# Designing a minibinder for a DUF1330 domain-containing protein

Target, a DUF1330 domain-containing protein from Alphaproteobacteria: MKGYWVCIYEKIHNEEKLKDYALKAKPAVEKFSGKFIIRGGKNRTNDGINSPRTVVVEFPDYNTAIECYDSKDYKEAHNILIGHAERHHQIVEGS

Starting binder, 70 residues: QRLSKEELQELASIILDAIWEFIDSDNSSEEAFEIAEQLLALYEAIKEGSQEAVEEAESLMEELEERLSQ

Modelled complex:
Amino acid sequence: MKGYWVCIYEKIHNEEKLKDYALKAKPAVEKFSGKFIIRGGKNRTNDGINSPRTVVVEFPDYNTAIECYDSKDYKEAHNILIGHAERHHQIVEGS
Amino acid sequence: QRLSKEELQELASIILDAIWEFIDSDNSSEEAFEIAEQLLALYEAIKEGSQEAVEEAESLMEELEERLSQ
Repeated sequence: MKGYWVCIYEKIHNEEKLKDYALKAKPAVEKFSGKFIIRGGKNRTNDGINSPRTVVVEFPDYNTAIECYDSKDYKEAHNILIGHAERHHQIVEGS
Repeated sequence: QRLSKEELQELASIILDAIWEFIDSDNSSEEAFEIAEQLLALYEAIKEGSQEAVEEAESLMEELEERLSQ
């Protein structure tokens, strides 16, 4: 069963910091065989808080998705974003 | 040639778009990543008014676009 990062942005306060984060996060995710299967695509919010950007990353399994999030490289990338965007980031096992 | 403040801001915007194109691409090469990192640093310099960073930024954008077209 695959593992997934499901990330729904609520607000983006600083797009430059988001881009810096995204640039550094890309190789960190790919190092763990993560694949961006949704990356800021056209979207429509039907219920809940509106979201300008959704990202979904698929990993080989749930534990690999956890290891990626906890990795040094991803934590360094994530620190760039802290304080500059508000998002719901969840790691879930697929079917 | 010397760019106006408005032209530097426009160039900075174009640089960010090029970086974003790489981020959204399937390209995983270390070379493309390093170019994108250099472009981000040049973006910051150009946003602050640097004329010296313009030629290098333009050259690196062309190289990045070429790699993404392969």

The target site is a helical stretch bearing Glu16, Lys19, Asp20, Ala22, Leu23, Lys24, Lys26, Pro27 and Glu30, joined by Arg39 from a strand. All structures and changes in binding here come from computation, not measurement.

Each candidate is made from, and compared with, the best design so far, called the reference. Residues belong to the binder unless marked as the target's.

## Candidate 1

Problem: The starting binder has no reliable pose, so its contacts are unknown. What follows from Trp20 to Asp in helix 1 and Glu62 to Val in helix 3?

Solution: Predicted affinity rises sharply, and this becomes the reference. Asp20 forms salt bridges with target Lys19 and Arg39, plus a backbone hydrogen bond to the latter. Val62 makes no lasting contact, so charge pairing by Asp20 is the likelier cause, though neither substitution is tested alone.

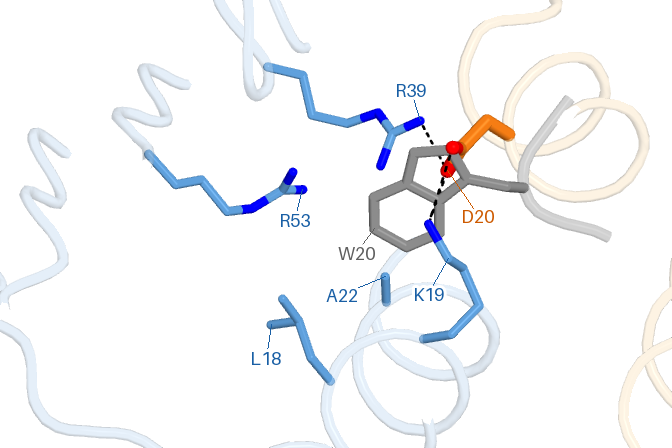
Trp20 to Asp near target Lys19 and Arg39, with the old side chain gray, the new one orange and target residues blue. The close-ups each come from a single predicted structure, whose polar contacts are dashed; the text follows the consensus of the predictions, so the two can differ.

## Candidate 2

Problem: Phe22 lies against target Leu23 and Lys26; in helix 2, Phe33 meets target Pro27 and Leu40 covers target Lys19, Asp20 and Leu23. How do Phe22 to Gln, Phe33 to His and Leu40 to Gly fare?

Solution: The calculation strongly disfavors them and finds no dependable pose. Lost hydrophobic packing and a helix loosened by glycine may both contribute.

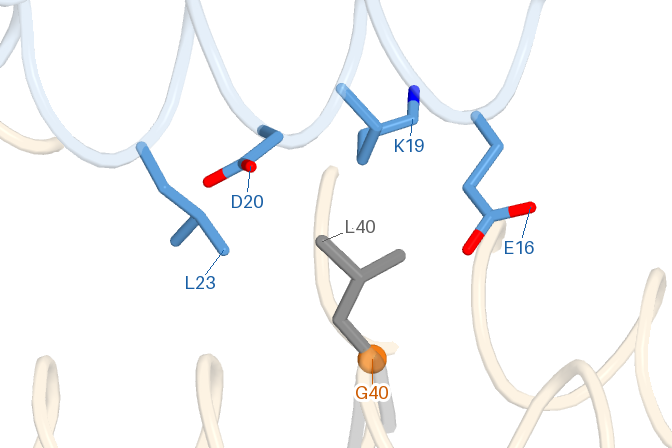
Leu40 to Gly, overlaid on the reference pose, near target Lys19, Asp20 and Leu23.

## Candidate 3

Problem: Ile23 nestles among target Ala22, Leu23 and Arg39, while Glu44 in helix 2 touches target Glu16. What do Ile23 to Glu and Glu44 to Lys do?

Solution: This is a far poorer predicted binder, with no trustworthy placement. Putting a carboxylate in the partly nonpolar surroundings of position 23 is plausibly costly.

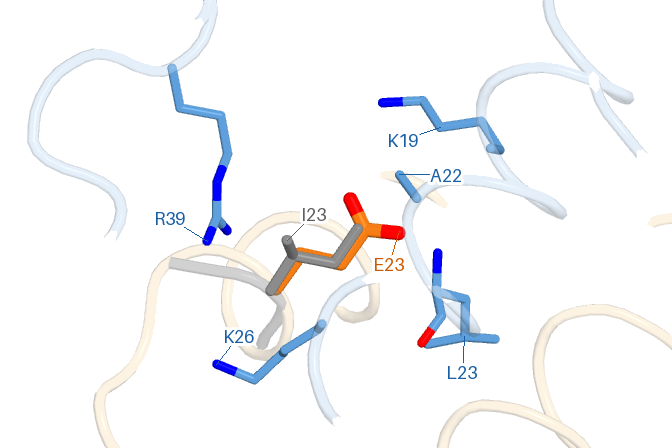
Ile23 to Glu beside target Ala22, Leu23 and Arg39.

## Candidate 4

Problem: Asp20 pairs with target Lys19 and Arg39, and Phe33 rests on target Pro27. What happens with Asp20 to Trp and Phe33 to His?

Solution: Predicted affinity falls steeply, and the pose becomes uncertain. Tryptophan cannot form the salt bridges, a likely reason, although His33 may share responsibility.

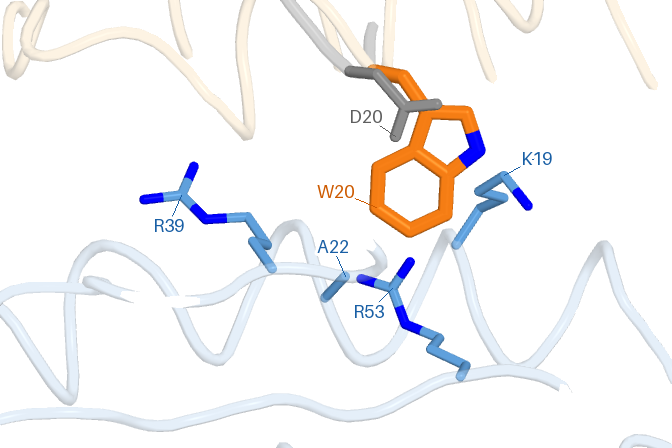
Asp20 to Trp beside target Lys19 and Arg39.

## Candidate 5

Problem: Ile23 contacts target Ala22, Leu23 and Arg39, loop residue Ser28 hydrogen-bonds to target Glu30, and Ala36 grazes target Leu23. What comes of Ile23 to Trp, Ser28 to Tyr and Ala36 to Trp?

Solution: The set is computed to be highly unfavorable. No clear pose emerges, perhaps because the large rings crowd the interface.

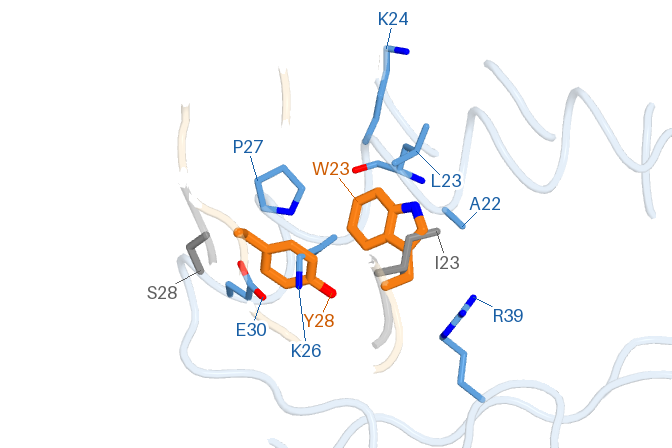
Ile23 to Trp and Ser28 to Tyr, overlaid on the reference pose, near target Leu23, Lys26 and Glu30.

## Candidate 6

Problem: Phe22 leans on target Leu23 and Lys26, and Phe33 on target Pro27. How do Phe22 to Tyr and Phe33 to Leu compare?

Solution: Predicted affinity is essentially unchanged, so the reference stays. Tyr22 keeps the same packing partners and Leu33 meets target Leu23. Ile23 trades target Arg39 for target Lys19, and backbone hydrogen bonds to target Lys26 disappear. Gains and losses may cancel.

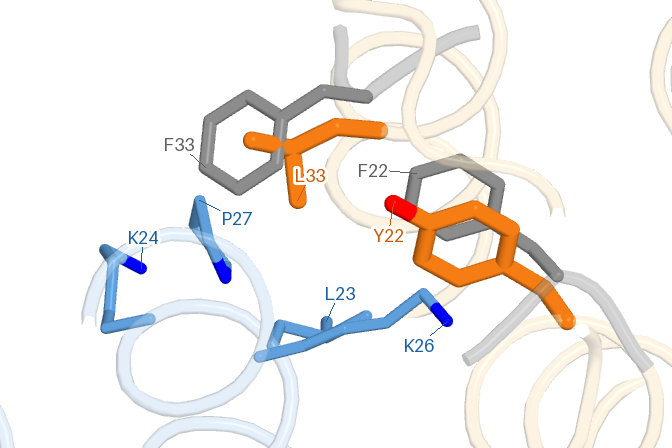
Phe22 to Tyr and Phe33 to Leu near target Leu23, Lys26 and Pro27.

## Candidate 7

Problem: Asp24 in helix 1 forms a salt bridge with target Arg39, and Leu40 sits against target Lys19, Asp20 and Leu23. What about Asp24 to Lys with Leu40 to Met?

Solution: The pair is predicted to diminish binding greatly, leaving no reliable pose. Lysine probably repels target Arg39; methionine's share is unknown.

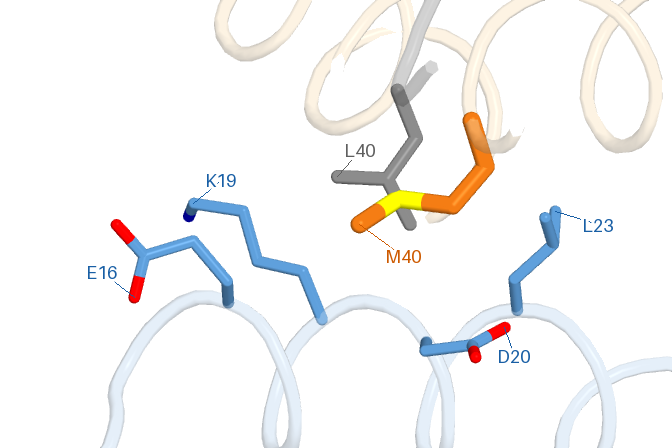
Leu40 to Met beside target Lys19, Asp20 and Leu23.

## Candidate 8

Problem: Leu16 in helix 1 touches target Lys19, and Phe33 touches target Pro27. What is the effect of Leu16 to Ile and Phe33 to Glu?

Solution: Predicted affinity falls markedly, and the binder cannot be placed with confidence. A charge beside the nonpolar proline seems more disruptive than a swap of isomers.

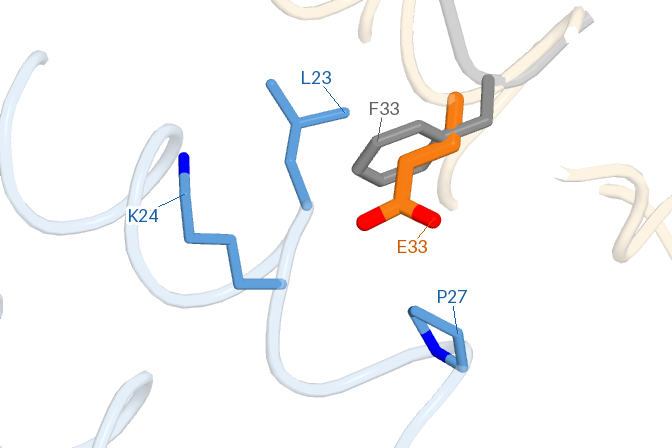
Phe33 to Glu near target Leu23, Lys24 and Pro27.

## Candidate 9

Problem: With Phe33 on target Pro27 and Glu44 on target Glu16, how do Phe33 to Asp and Glu44 to Arg perform?

Solution: They are strongly disfavored by the calculation. Arg44 gains salt bridges to target Glu16 and Asp20, but Asp33 lies near the like charge of target Glu30, and backbone hydrogen bonds to target Lys26 vanish. Those costs may outweigh the new bridges.

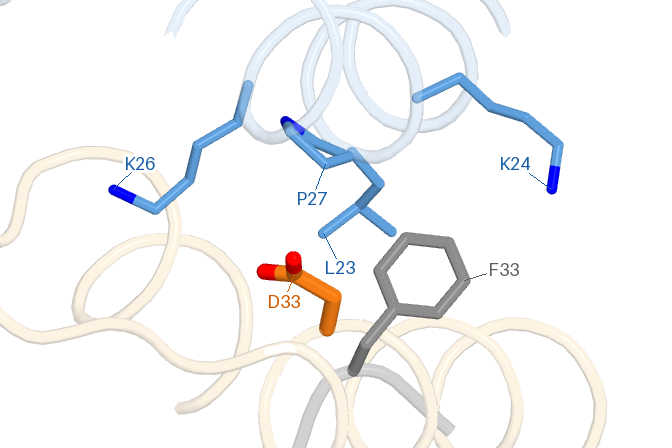
Phe33 to Asp near target Leu23, Lys26 and Pro27.

## Candidate 10

Problem: Tyr43 and Glu44, neighbors in helix 2, both contact target Glu16. What follows Tyr43 to Phe and Glu44 to Asp?

Solution: The result is a poorer predicted binder. Phe43 keeps its contact, but the shorter Asp44 loses it. Target Leu23 gains Ala36 and Glu37 as partners while losing Ile19 and Leu40, possibly a worse hydrophobic fit.

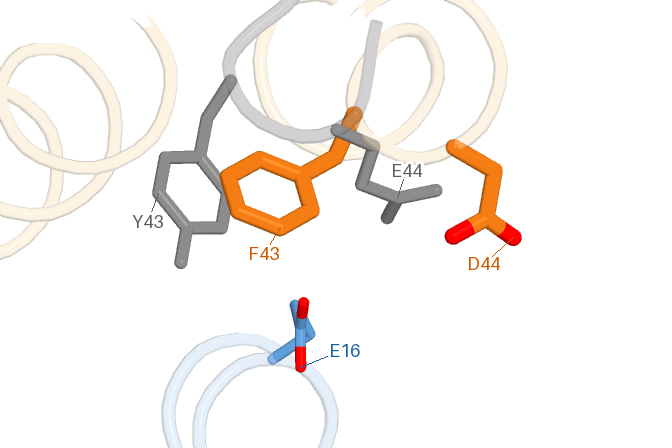
Tyr43 to Phe and Glu44 to Asp beside target Glu16.

## Candidate 11

Problem: Ile23 fits against target Ala22, Leu23 and Arg39, loop residue Asn27 brushes target Lys26, and Glu37 in helix 2 pairs with target Lys24. What do Ile23 to Val, Asn27 to Glu and Glu37 to Asp yield?

Solution: They yield a much poorer predicted binder without a settled pose. The shortened side chains at 23 and 37 may no longer reach their partners.

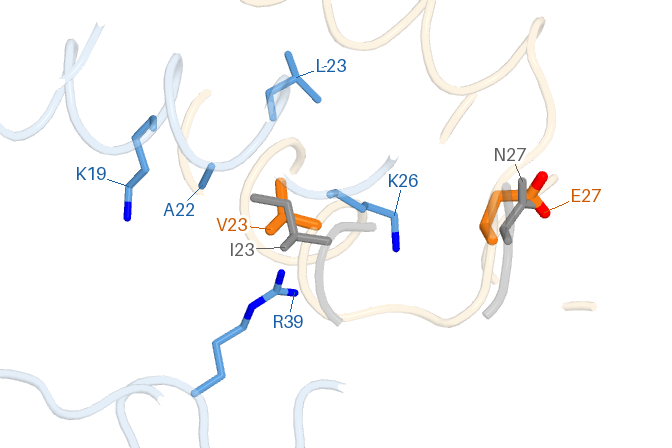
Ile23 to Val and Asn27 to Glu near target Ala22, Leu23 and Lys26.

## Candidate 12

Problem: Asp20 bridges target Lys19 and Arg39, Phe22 contacts target Leu23 and Lys26, and Glu37 pairs with target Lys24. How do Asp20 to Met, Phe22 to Pro and Glu37 to Arg fare?

Solution: They are computed to be very unfavorable, and no firm pose remains. Both acids are gone, and proline probably distorts helix 1.

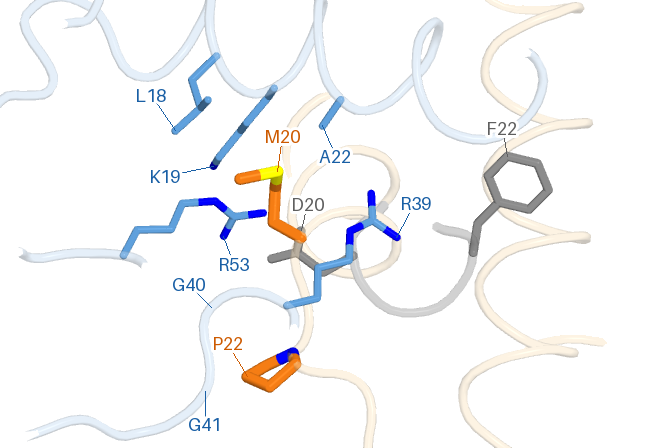
Asp20 to Met and Phe22 to Pro with target Lys19, Ala22 and Arg39.

## Candidate 13

Problem: Ala36 skims target Leu23, Glu44 meets target Glu16, and Ser59 in helix 3 has no consistent partner. What results from Ala36 to Gly, Glu44 to Lys and Ser59 to Arg?

Solution: Predicted affinity falls. These positions keep their contact pattern and Asp24 adds packing against target Arg39, so the contacts do not explain the decline. Glycine may destabilize helix 2.

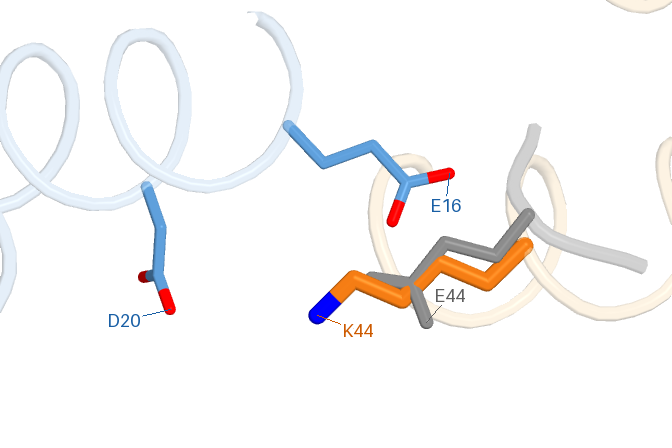
Glu44 to Lys near target Glu16 and Asp20.

## Candidate 14

Problem: Ala12 in helix 1 makes no lasting contact, while Glu44 touches target Glu16. What happens with Ala12 to Leu and Glu44 to Lys?

Solution: The calculation disfavors the pair. The pose shifts, with salt bridges from Lys44 to target Asp20 and from Asp24 to target Arg53. Ile19 and Phe22 come off target Leu23, which may cost more than the bridges return.

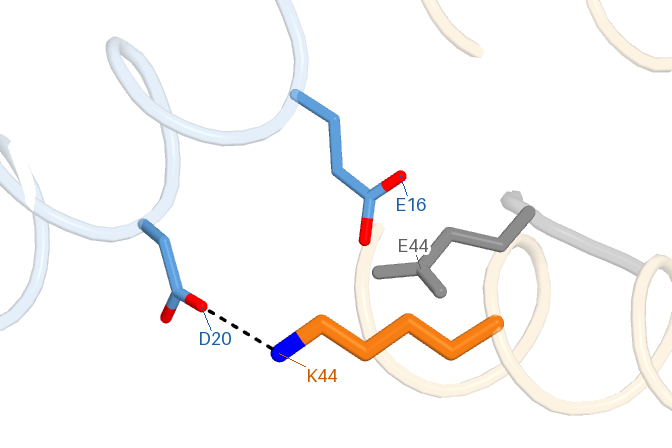
Glu44 to Lys beside target Glu16 and Asp20.

## Candidate 15

Problem: Asp20 engages target Lys19 and Arg39, and Phe33 covers target Pro27. What comes of Asp20 to Trp with Phe33 to Asn?

Solution: Predicted affinity falls sharply. Like every design carrying Trp20, this one lacks a dependable pose, which points to position 20.

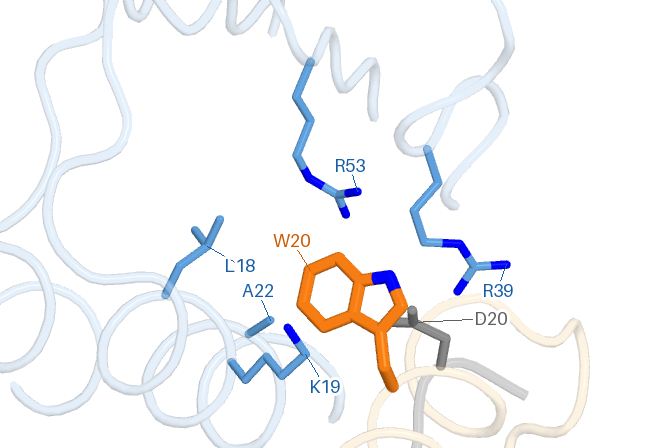
Asp20 to Trp near target Lys19, Arg39 and Arg53.

## Candidate 16

Problem: Along helix 2, Phe33 meets target Pro27, Glu37 pairs with target Lys24, and Glu44 touches target Glu16. What do Phe33 to Asn, Glu37 to Gln and Glu44 to Ile do?

Solution: Together they are predicted to boost binding, and all enter the reference. Asn33 hydrogen-bonds to the backbone of target Leu23, Gln37 packs against that leucine, and Ile44 grazes target Glu16. Backbone hydrogen bonds from Phe22 and Ile23 to target Lys26 give way to ones from Asp24 and Ser25 to target Arg39. Removing an acid beside target Glu16 may help, but lysine and arginine there accompanied losses, and no substitution can be credited alone.

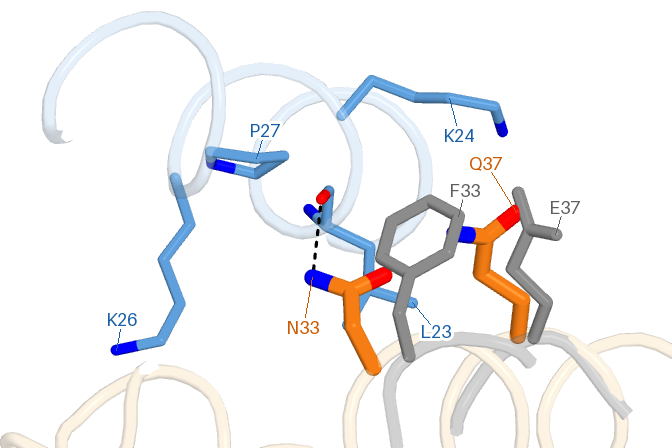
Phe33 to Asn and Glu37 to Gln near target Leu23, Lys24 and Pro27.

## Candidate 17

Problem: Leu16 rests on target Lys19, and Asn33 bonds to the backbone of target Leu23. How do Leu16 to Asp and Asn33 to Leu fare?

Solution: This is a better predicted binder, and both substitutions are kept. Asp16 forms a salt bridge with target Lys19, and Leu33 lies against target Leu23. Ile19 replaces Ile23 against target Lys19, while Asp20 bonds to target Arg39 as Asp24 and Ser25 lose their backbone bonds to it. Charge pairing and hydrophobic contact plausibly both contribute.

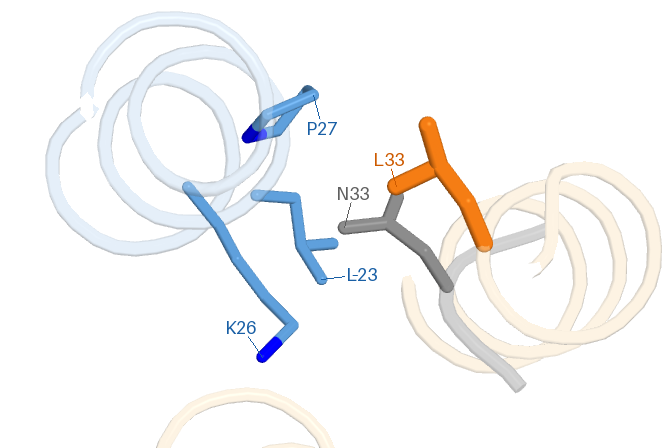
Asn33 to Leu near target Leu23, Lys26 and Pro27.

## The final design

Candidate 17 is the best overall, a far better predicted binder than the start, with a confidently modelled interface. It carries Leu16 to Asp, Trp20 to Asp, Phe33 to Leu, Glu37 to Gln, Glu44 to Ile and Glu62 to Val.

Final sequence: QRLSKEELQELASIIDDAIDEFIDSDNSSEEALEIAQQLLALYIAIKEGSQEAVEEAESLMVELEERLSQ

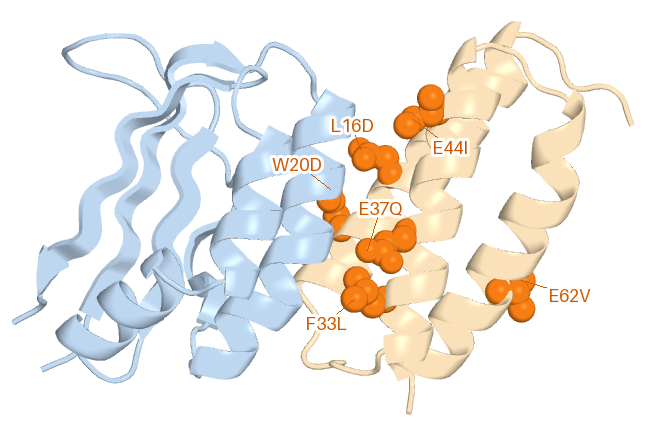
The final complex, with the target pale blue, the binder pale orange and side chains that differ from the start as orange spheres.

## What this target wants

The predictions favor an acidic stripe on helix 1, where Asp16, Asp20 and Asp24 face target Lys19 and Arg39. Beside it, they favor hydrophobic Ile19, Phe22, Ile23, Leu33 and Leu40 around target Leu23. At the edges, Ser28 hydrogen-bonds to target Glu30, backbone hydrogen bonds hold target Lys26, and Tyr43, Ile44 and the salt-bridging Lys47 meet target Glu16.

Because substitutions always came in groups, the cautions are inferences. The calculations disfavor designs that remove the acid at 20 or 24, resize or charge Ile23, put an acid at 33, or introduce glycine or proline into the contacting helices. Every candidate with lysine or arginine at 44 is also a poorer predicted binder, even when it gains a salt bridge, so a new charge pair should be weighed against the packing and backbone bonds lost alongside it.